Designing an antibody Fv against a fungal yippee-like protein

Our target is a fungal yippee-like protein: MGFTYRAYLDEEAKRCKIYACSKCNSHLSTFDYLISKDFHGVHGKAYLFENVVNIVVSHESEVREMTTGKHLIRYISCSGCDEELGWKYIKAYERDQKYKEGKFILEKCGLEQIVSVARDRILK

We start from this antibody Fv, with every chain numbered sequentially as shown: VH: QVQLQESGPGLVKPSQTLSLTCSFSGFSLSNGNVAVGWIRQPSGKGLEWLAHITGNGKTNYNPSLKSRLTISKDTSKNQVSLKITSVTAADTAVYFCAHASQETLAFAYWGQGTLVTVSS VL: DIQMTQSTSSLSASVGDRVTITCRASQSIYEVLNWYQQKPGKAVKLLIYYADKLQSGVPSRFSGSGSGTDYTLTISSLQQEDFATYFCQQGLSKSYTFGQGTKLEIK

Computed backbone of the complex, before any changes:
């Protein structure tokens, strides 16, 4: 129902490993957009992604003090079911952390992995 | 081409309820990444944010005015409404509605404003 | 509540001048700072968001800078159409507040 109107990500002629919302199964990202699994969120392991779809980015920003310094973030939720998913990095205040800007954290506990057969294109 | 247009009563007597409507086109207020807000400006003075509502229905109000404000939307009509109760002369202002998106975290597109005068 | 102060209420300049308009926040706002242009009888226009990002369709002579509590809007070569009042606004969470405005007048 809700996820039939969500953008679906396509893999570029590769095997498609899709990360989906664990609650409503909306497609959120793919393995090709995965940058790192070595992050931590509120509920444990978190993954850094270059791009994420089918989300609502909060209109409010928050400054978080992290072990790597201060970051300006905006929380993100699933557009299909409003489940909390993680955050978008808006600004990193340490020079060596700037690579995070514009990128997304999805907490592992909110994700389900879908390994699909090859297909032409997933609707975005 | 995002467009917004405010409509209101022009003149309101003290203690009455002021009702404003924002009619818009060029976008849909159907998801949480888009919001419509209200900002006012008394004559010769600065801008004061009043409230906003997102496409998924979440509302935020200026804390100093919250007890007097109600914002609502009608998604099928592409309208957002604001009510201000118990008005006084201090509520005399030009009232603007404006579009915001998560991309800018700012009010990117504004209506031209509508003047409301509170007078006995 | 975060207060935004534009210490200069009115500024006079000539076409071609480089103009700077300043804005100070009562506490750090982490570059969540927007600039708007208002002309009499016209809709307000967003110029700059996130302190230094130029809104689509805004001429490149406009730029923003700053960090912490201190922010500036710069017009590199003032044009006739830039006669207006300029407002800063903090967009950090909770309440949004605007500066009092700086009216830019042409000499």
């Amino acid at each position: 129902m809700g996820f039939t109107y969500r953008a679906y990500l396509d893999e570029e002629a590769k095997r498609c490993k899709i990360y989906a919302c664990s609650k409503c199964n909306s497609h959120l990202s793919t393995f090709d957009y995965l940058i790192s699994k070595d992050f931590h969120g509120v509920h444990g392991k978190a993954y850094l992604f270059e791009n994420v779809v089918n989300i609502v980015v909060s209109h409010e920003s928050e400054v978080r003090e992290m072990t790597t310094g201060k970051h300006l973030i905006r929380y993100i939720s699933c557009s299909g079911c409003d489940e909390e998913l993680g955050w978008k990095y808006i600004k990193a205040y340490e020079r060596d952390q700037k690579y995070k800007e514009g990128k997304f954290i999805l907490e592992k506990c909110g994700l389900e992995q879908i390994v699909s057969v090859a297909r032409d294109r997933i609707l975005k | 081409q995002v467009q917004l247009q405010e409509s209101g009563p022009g003149l309101v007597k003290p203690s009455q309820t002021l009702s404003l409507t924002c009619s818009f086109s060029g976008f849909s207020l159907s998801n949480g990444n888009v919001a419509v807000g209200w900002i006012r400006q008394p004559s010769g003075k600065g801008l004061e944010w009043l409230a906003h509502i997102t496409g998924n229905g979440k509302t935020n109000y200026n804390p100093s005015l919250k007890s007097r404000l109600t914002i609502s939307k009608d998604t099928s009509k592409n309208q957002v409404s604001l009510k201000i109760t118990s008005v006084t002369a201090a509520d005399t202002a030009v009232y603007f509605c404006a579009h915001a998106s998560q991309e800018t975290l700012a009010f990117a597109y504004w209506g031209q404003g509508t003047l409301v005068t509170v007078s006995s | 509540d975060i207060q935004m102060t534009q210490s200069t209420s009115s500024l006079s300049a000539s076409v071609g001048d480089r103009v700077t308009i300043t804005c100070r926040a009562s506490q750090s706002i982490y570059e969540v700072l927007n600039w708007y242009q208002q002309k009499p009888g016209k809709a307000v226009k967003l110029l700059i968001y996130y302190a230094d990002k130029l809104q689509s369709g805004v001429p490149s002579r406009f730029s923003g800078s700053g960090s912490g509590t201190d922010y500036t809007l710069t017009i590199s070569s003032l044009q006739q159409e830039d006669f207006a009042t300029y407002f800063c606004q903090q967009g950090l969470s909770k309440s949004y507040t605007f500066g009092q405005g700086t009216k830019l007048e042409i000499k």

All the structures and binding effects here are computed, and none has been tested at the bench.

The first trial is heavy-chain L105N, in CDR-H3, and applied to the starting design it is predicted to favor binding. The leucine rests against target R74. The asparagine keeps that contact and adds a hydrogen bond, so a polar amide seems a better neighbor for this arginine than a purely hydrophobic side chain. This becomes the baseline, the best design so far, on which we build.

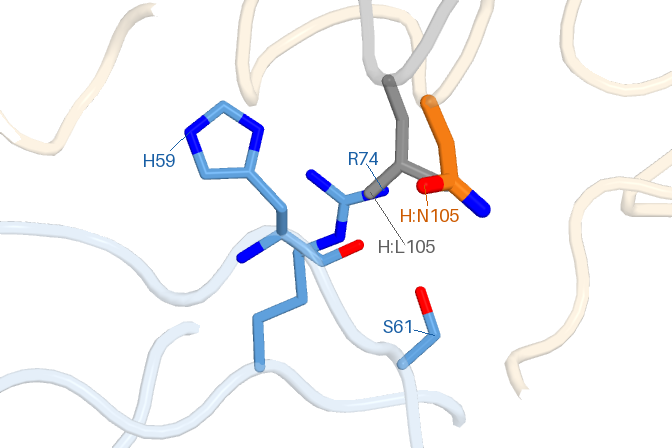
Heavy-chain L105N, with the old side chain in gray, the new one in orange, and target H59, S61 and R74 in blue. The close-ups each come from a single predicted structure, whose polar contacts are dashed; only those that persist from model to model count as bonds in the text.

With heavy-chain L29M + light-chain G91R, the modeled hold on the target tightens greatly. Heavy-chain position 29, in CDR-H1, makes no lasting contact before or after, and the new CDR-L3 arginine only grazes target H59. The visible gains lie elsewhere: heavy-chain A35 and N105 settle against that histidine, and N105 hydrogen-bonds to its backbone, although light-chain E31 loses its salt bridge to target K91. The interface may have reseated around the histidine, but we cannot say which mutation is responsible. We carry both forward.

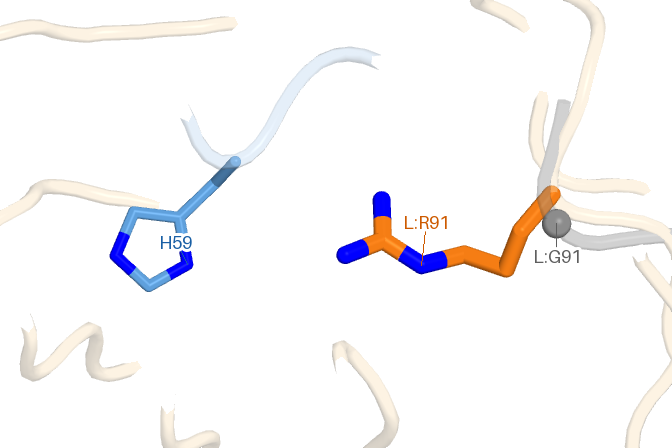
Light-chain G91R beside target H59.

Next comes heavy-chain V34I + light-chain E31S, which is predicted to bind far less well than the baseline. In CDR-H1, valine and isoleucine alike just brush target H59. In CDR-L1, serine keeps the glutamate's contact with target K91 and adds a hydrogen bond, while heavy-chain N33 gains a backbone hydrogen bond to target H59. These contacts don't explain the drop, though removing a negative charge beside a lysine could contribute. We keep neither mutation.

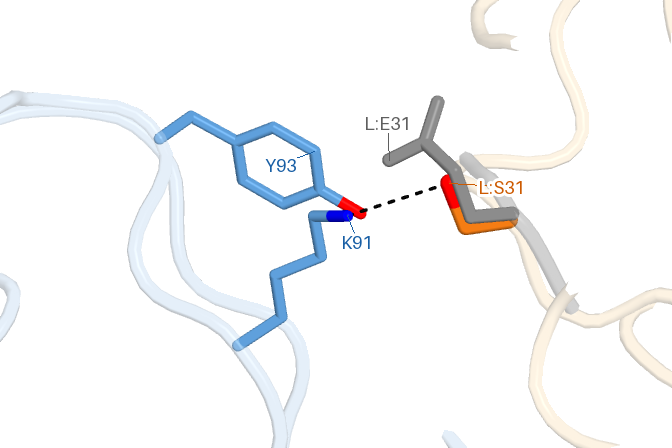
Light-chain E31S with target K91 and Y93.

The sequence containing heavy-chain A100L + heavy-chain Q102E + light-chain I29V is expected to bind more tightly. In CDR-H3, leucine lies against target H59, which alanine hardly reached. The glutamate gives up the glutamine's contact with target V57 and its backbone hydrogen bond to target R74, and the CDR-L1 position stays out of contact.

Around them, heavy-chain H52 gains a hydrogen bond to target E60, and heavy-chain N33 a backbone one to target H59. Meanwhile heavy-chain T54 leaves that histidine, and light-chain Y50 loses a hydrogen bond to target R74. Fuller packing by the leucine is a plausible reason for the gain, but the mutations come as a set, and all three join the baseline.

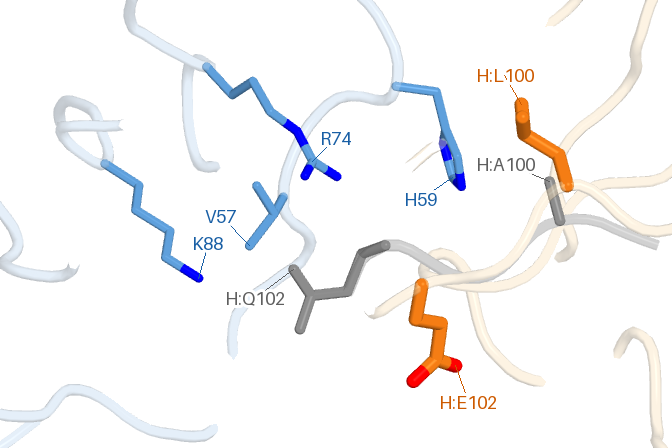
Heavy-chain A100L + Q102E with target V57, H59, R74 and K88.

Now take light-chain V32I, in CDR-L1. The computed interaction loses a great deal of strength against the baseline. Both side chains sit on target L72, but with isoleucine, light-chain Y30 no longer rests on target K70, and heavy-chain H52 loses its bond to target E60. Perhaps the fit is so close that one extra carbon shifts the binder. Valine stays.

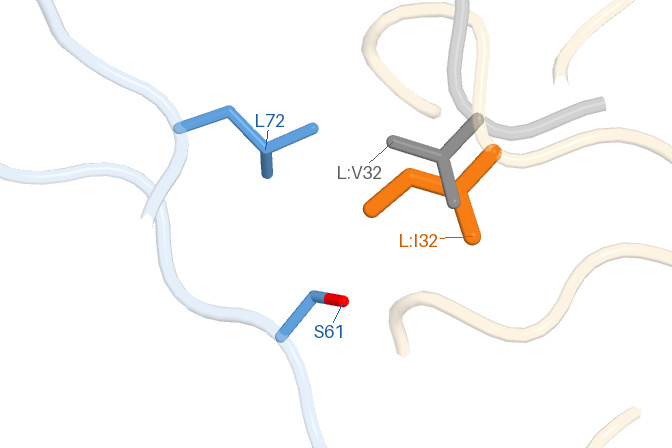
Light-chain V32I near target S61 and L72.

With heavy-chain G32S + N105G, predicted binding comes out much weaker than for the baseline. The CDR-H1 serine makes firmer contact with target V56 than glycine did. In CDR-H3, however, removing the asparagine costs the hydrogen bond to the target H59 backbone and the packing against target H59 and R74. Heavy-chain E102 and light-chain Y50 pick up contacts there, but light-chain R91 now sits near target R74, positive against positive. The lost amide and that repulsion may both matter. The baseline stands.

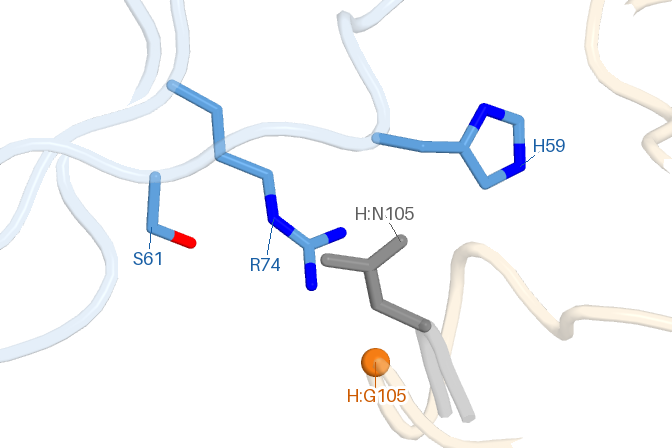
Heavy-chain N105G with target H59, S61 and R74.

Applied to the baseline, heavy-chain H52K + light-chain Y50Q + light-chain R91S strongly disfavors binding in the model. The CDR-H2 lysine turns a hydrogen bond with target E60 into a salt bridge, and heavy-chain E102 pairs with target R74. But the CDR-L2 glutamine scarcely reaches target I90, where the tyrosine ring lay, and the target H59 backbone loses its hydrogen bonds from light-chain position 91 and heavy-chain N105. New charge pairs apparently cannot cover those losses, and we set the variant aside.

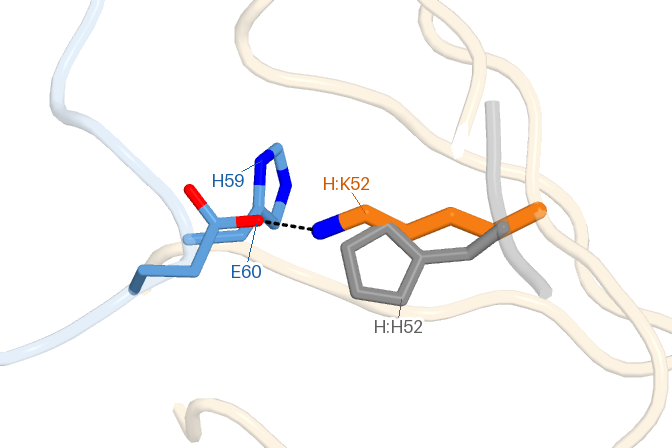
Heavy-chain H52K beside target H59 and E60.

With heavy-chain A35Y + N56R, the predicted grip loosens sharply. The CDR-H1 tyrosine stays on target H59, like the alanine, and adds a hydrogen bond to the target V57 backbone. The CDR-H2 arginine, replacing a lightly engaged asparagine, reaches target S79 and forms a salt bridge with target D82. Yet heavy-chain K58 loses its own bridge to that aspartate, and heavy-chain N33 and H52 lose bonds to target H59 and E60, respectively. The larger residues seem to displace useful interactions, so we keep neither.

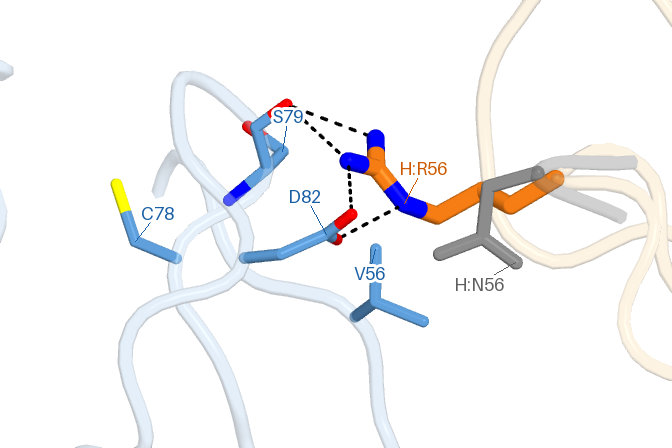
Heavy-chain N56R with target V56, C78, S79 and D82.

Here is the binder carrying heavy-chain L100Y, which underperforms the baseline in computed binding. Tyrosine still lies against target H59 and adds a hydrogen bond to target R74, which also pairs with heavy-chain E102. But heavy-chain A35 comes off the histidine, heavy-chain N33 loses its backbone bond to it, and heavy-chain H52 switches to it from target E60. The ring may be crowding this spot. We retain leucine.

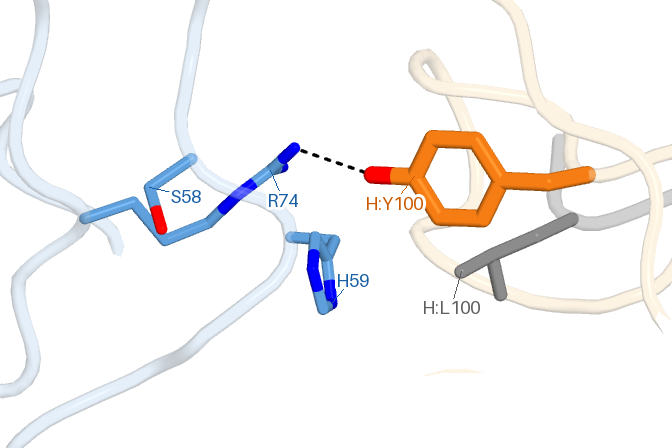
Heavy-chain L100Y with target S58, H59 and R74.

The sequence containing heavy-chain N105W is predicted to bind far more loosely. Tryptophan spreads across target V57, H59 and R74, but lacks the asparagine's hydrogen bond to the histidine's backbone. The bonds from heavy-chain N33 to target H59 and from heavy-chain H52 to target E60 go too. A small, well-placed polar group seems worth more here than added surface, and asparagine stays.

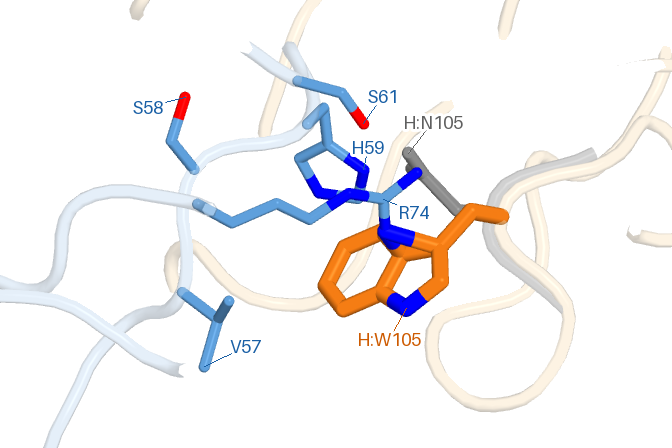
Heavy-chain N105W among target V57, S58, H59, S61 and R74.

In the trial of heavy-chain L100F + light-chain Y30F + light-chain Y50A, the modeled interaction loses much of the baseline's strength. The heavy-chain phenylalanine still meets target H59, but heavy-chain A35 and N105 stop packing there. The CDR-L1 phenylalanine keeps the tyrosine's contacts with target V63, K70 and Y93, except for the hydrogen bond to the lysine. The alanine leaves target I90 altogether. Any of these could hurt, and none is carried forward.

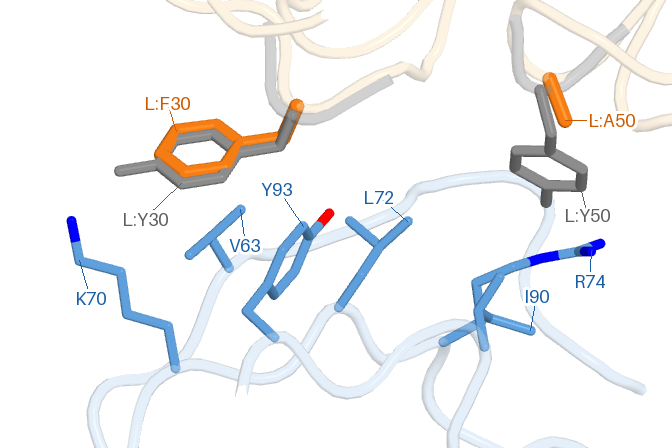
Light-chain Y30F + Y50A with target V63, K70, L72, R74, I90 and Y93.

With heavy-chain N105D + light-chain Y30S, binding is computed to be far weaker than for the baseline. Aspartate remains against target R74 but loses target H59, including the backbone hydrogen bond, possibly because it lacks the amide's donor group. Serine preserves the backbone bond to target Y93 but none of the tyrosine's side-chain contacts. We can't divide the cost between them, and the baseline is unchanged.

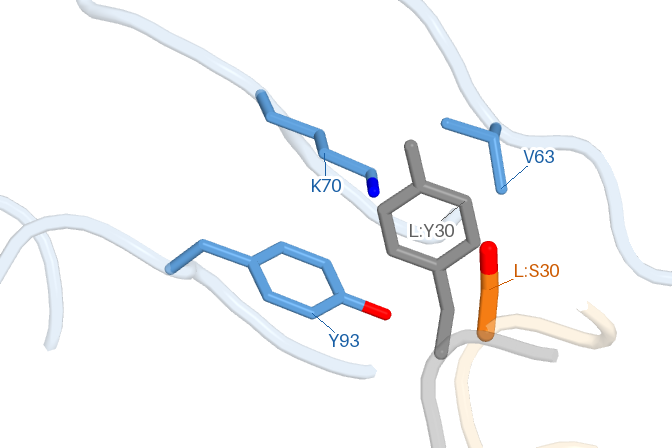
Light-chain Y30S with target V63, K70 and Y93.

Applied to the baseline, heavy-chain V34A + light-chain Y96P is predicted to disfavor binding. Alanine, like valine, only skims target H59. In CDR-L3, proline removes the tyrosine's hydrogen bond to target E60 and makes no lasting contact. That is the visible loss, though either mutation might also change how its loop is supported. We leave both behind.

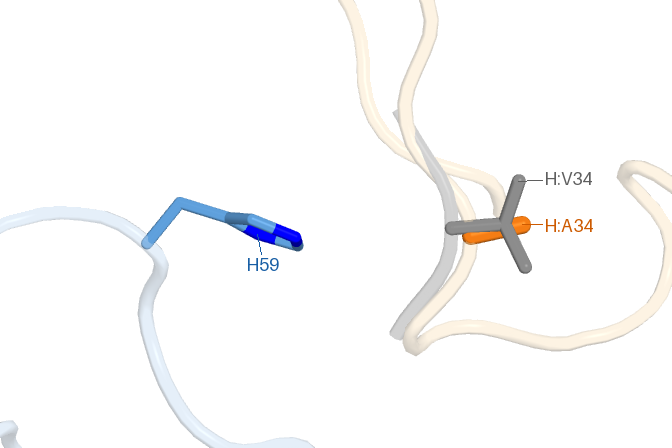
Heavy-chain V34A near target H59.

With heavy-chain N33Y + heavy-chain L100N + light-chain V32F, the expected hold loosens drastically. The model cannot place this variant reliably, so we know only what is replaced. Heavy-chain N33, in CDR-H1, hydrogen-bonds to the backbone of target I55 and V57 and leans on V56 between them. The leucine covers target H59, and the valine target L72. Changing size or polarity at all these sites may spoil the fit. We stay with the baseline.

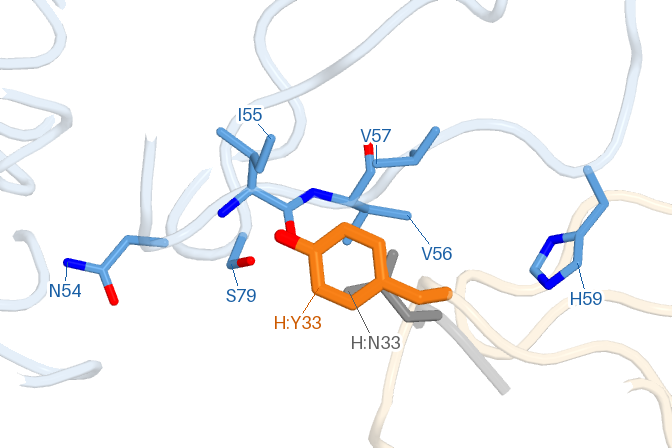
Heavy-chain N33Y, laid onto the earlier design's pose, with target N54, I55, V56, V57, H59 and S79.

Now the binder carries heavy-chain E102Q + light-chain Y30E + light-chain R91S, and it falls far short of the baseline in predicted binding. Again its placement is too uncertain to read new contacts. The heavy-chain glutamate only grazed target R74, whereas the light-chain tyrosine covered target V63, K70 and Y93, and the arginine bonded to the target H59 backbone. That casts suspicion on the light-chain mutations without proving anything. None is kept.

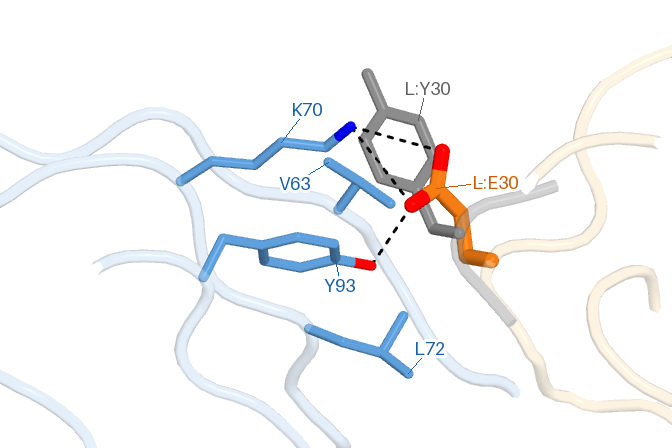
Light-chain Y30E with target V63, K70, L72 and Y93.

The sequence containing light-chain Y30L binds more loosely in the prediction. Leucine still touches target V63, K70 and Y93 and keeps the backbone hydrogen bond to Y93, but the hydrogen bond to K70 is gone. Since this mutation comes alone, it suggests that tyrosine's hydroxyl, and perhaps its flat ring, offers more than hydrophobic contact. Tyrosine stays.

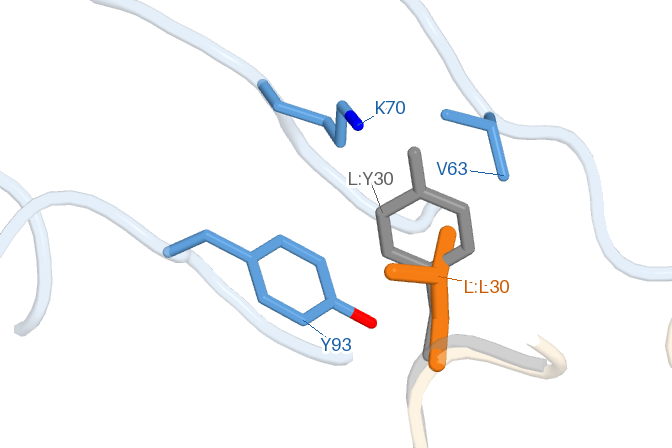
Light-chain Y30L with target V63, K70 and Y93.

So the best design overall comes from the fourth trial, and it is predicted to bind far better than the start, with a confidently modeled interface. It carries heavy-chain L29M + A100L + Q102E + L105N and light-chain I29V + G91R.

Here is its sequence: VH: QVQLQESGPGLVKPSQTLSLTCSFSGFSMSNGNVAVGWIRQPSGKGLEWLAHITGNGKTNYNPSLKSRLTISKDTSKNQVSLKITSVTAADTAVYFCAHLSEETNAFAYWGQGTLVTVSS VL: DIQMTQSTSSLSASVGDRVTITCRASQSVYEVLNWYQQKPGKAVKLLIYYADKLQSGVPSRFSGSGSGTDYTLTISSLQQEDFATYFCQQRLSKSYTFGQGTKLEIK

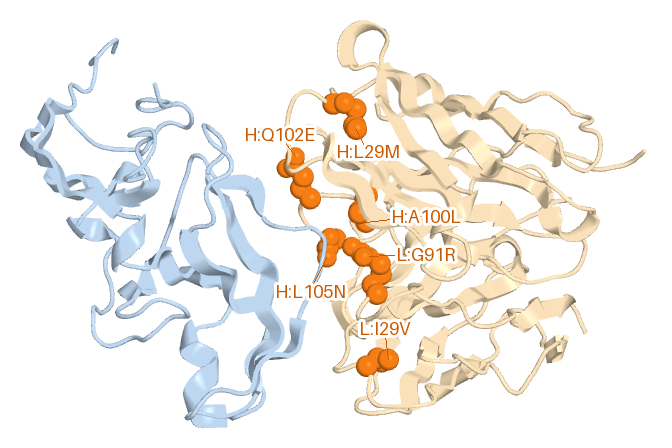
The whole final complex, with the target in pale blue, the binder in pale orange, and side chains that differ from the start as orange spheres.

What, then, does this target want? The predictions favor a close fit around its H59 and E60 loop. That means compact aliphatic side chains against the histidine, heavy-chain A35 and L100, and hydrogen-bond donors for its backbone, heavy-chain N105 and light-chain R91. Heavy-chain H52 and N60 and light-chain Y96 supply polar partners for the glutamate.

To one side, the favored design has the amide of heavy-chain N33 on the target's strand at I55 to V57, and the positive heavy-chain K58 on target D82. To the other, it has light-chain Y30 across target V63, K70 and Y93, the small light-chain V32 on target L72, and the light-chain Y50 ring on target I90. The acidic light-chain E31 again forms its salt bridge with target K91 in the final model.

Several of these preferences rest on contacts alone or on grouped mutations. The firmest, from single changes, are asparagine at heavy-chain 105, leucine at heavy-chain 100, tyrosine at light-chain 30 and valine at light-chain 32. The predictions argue against adding aromatic bulk around target H59, enlarging the residue on target L72, trimming the contacting tyrosines, or buying a new salt bridge at the cost of the hydrogen bonds already in place.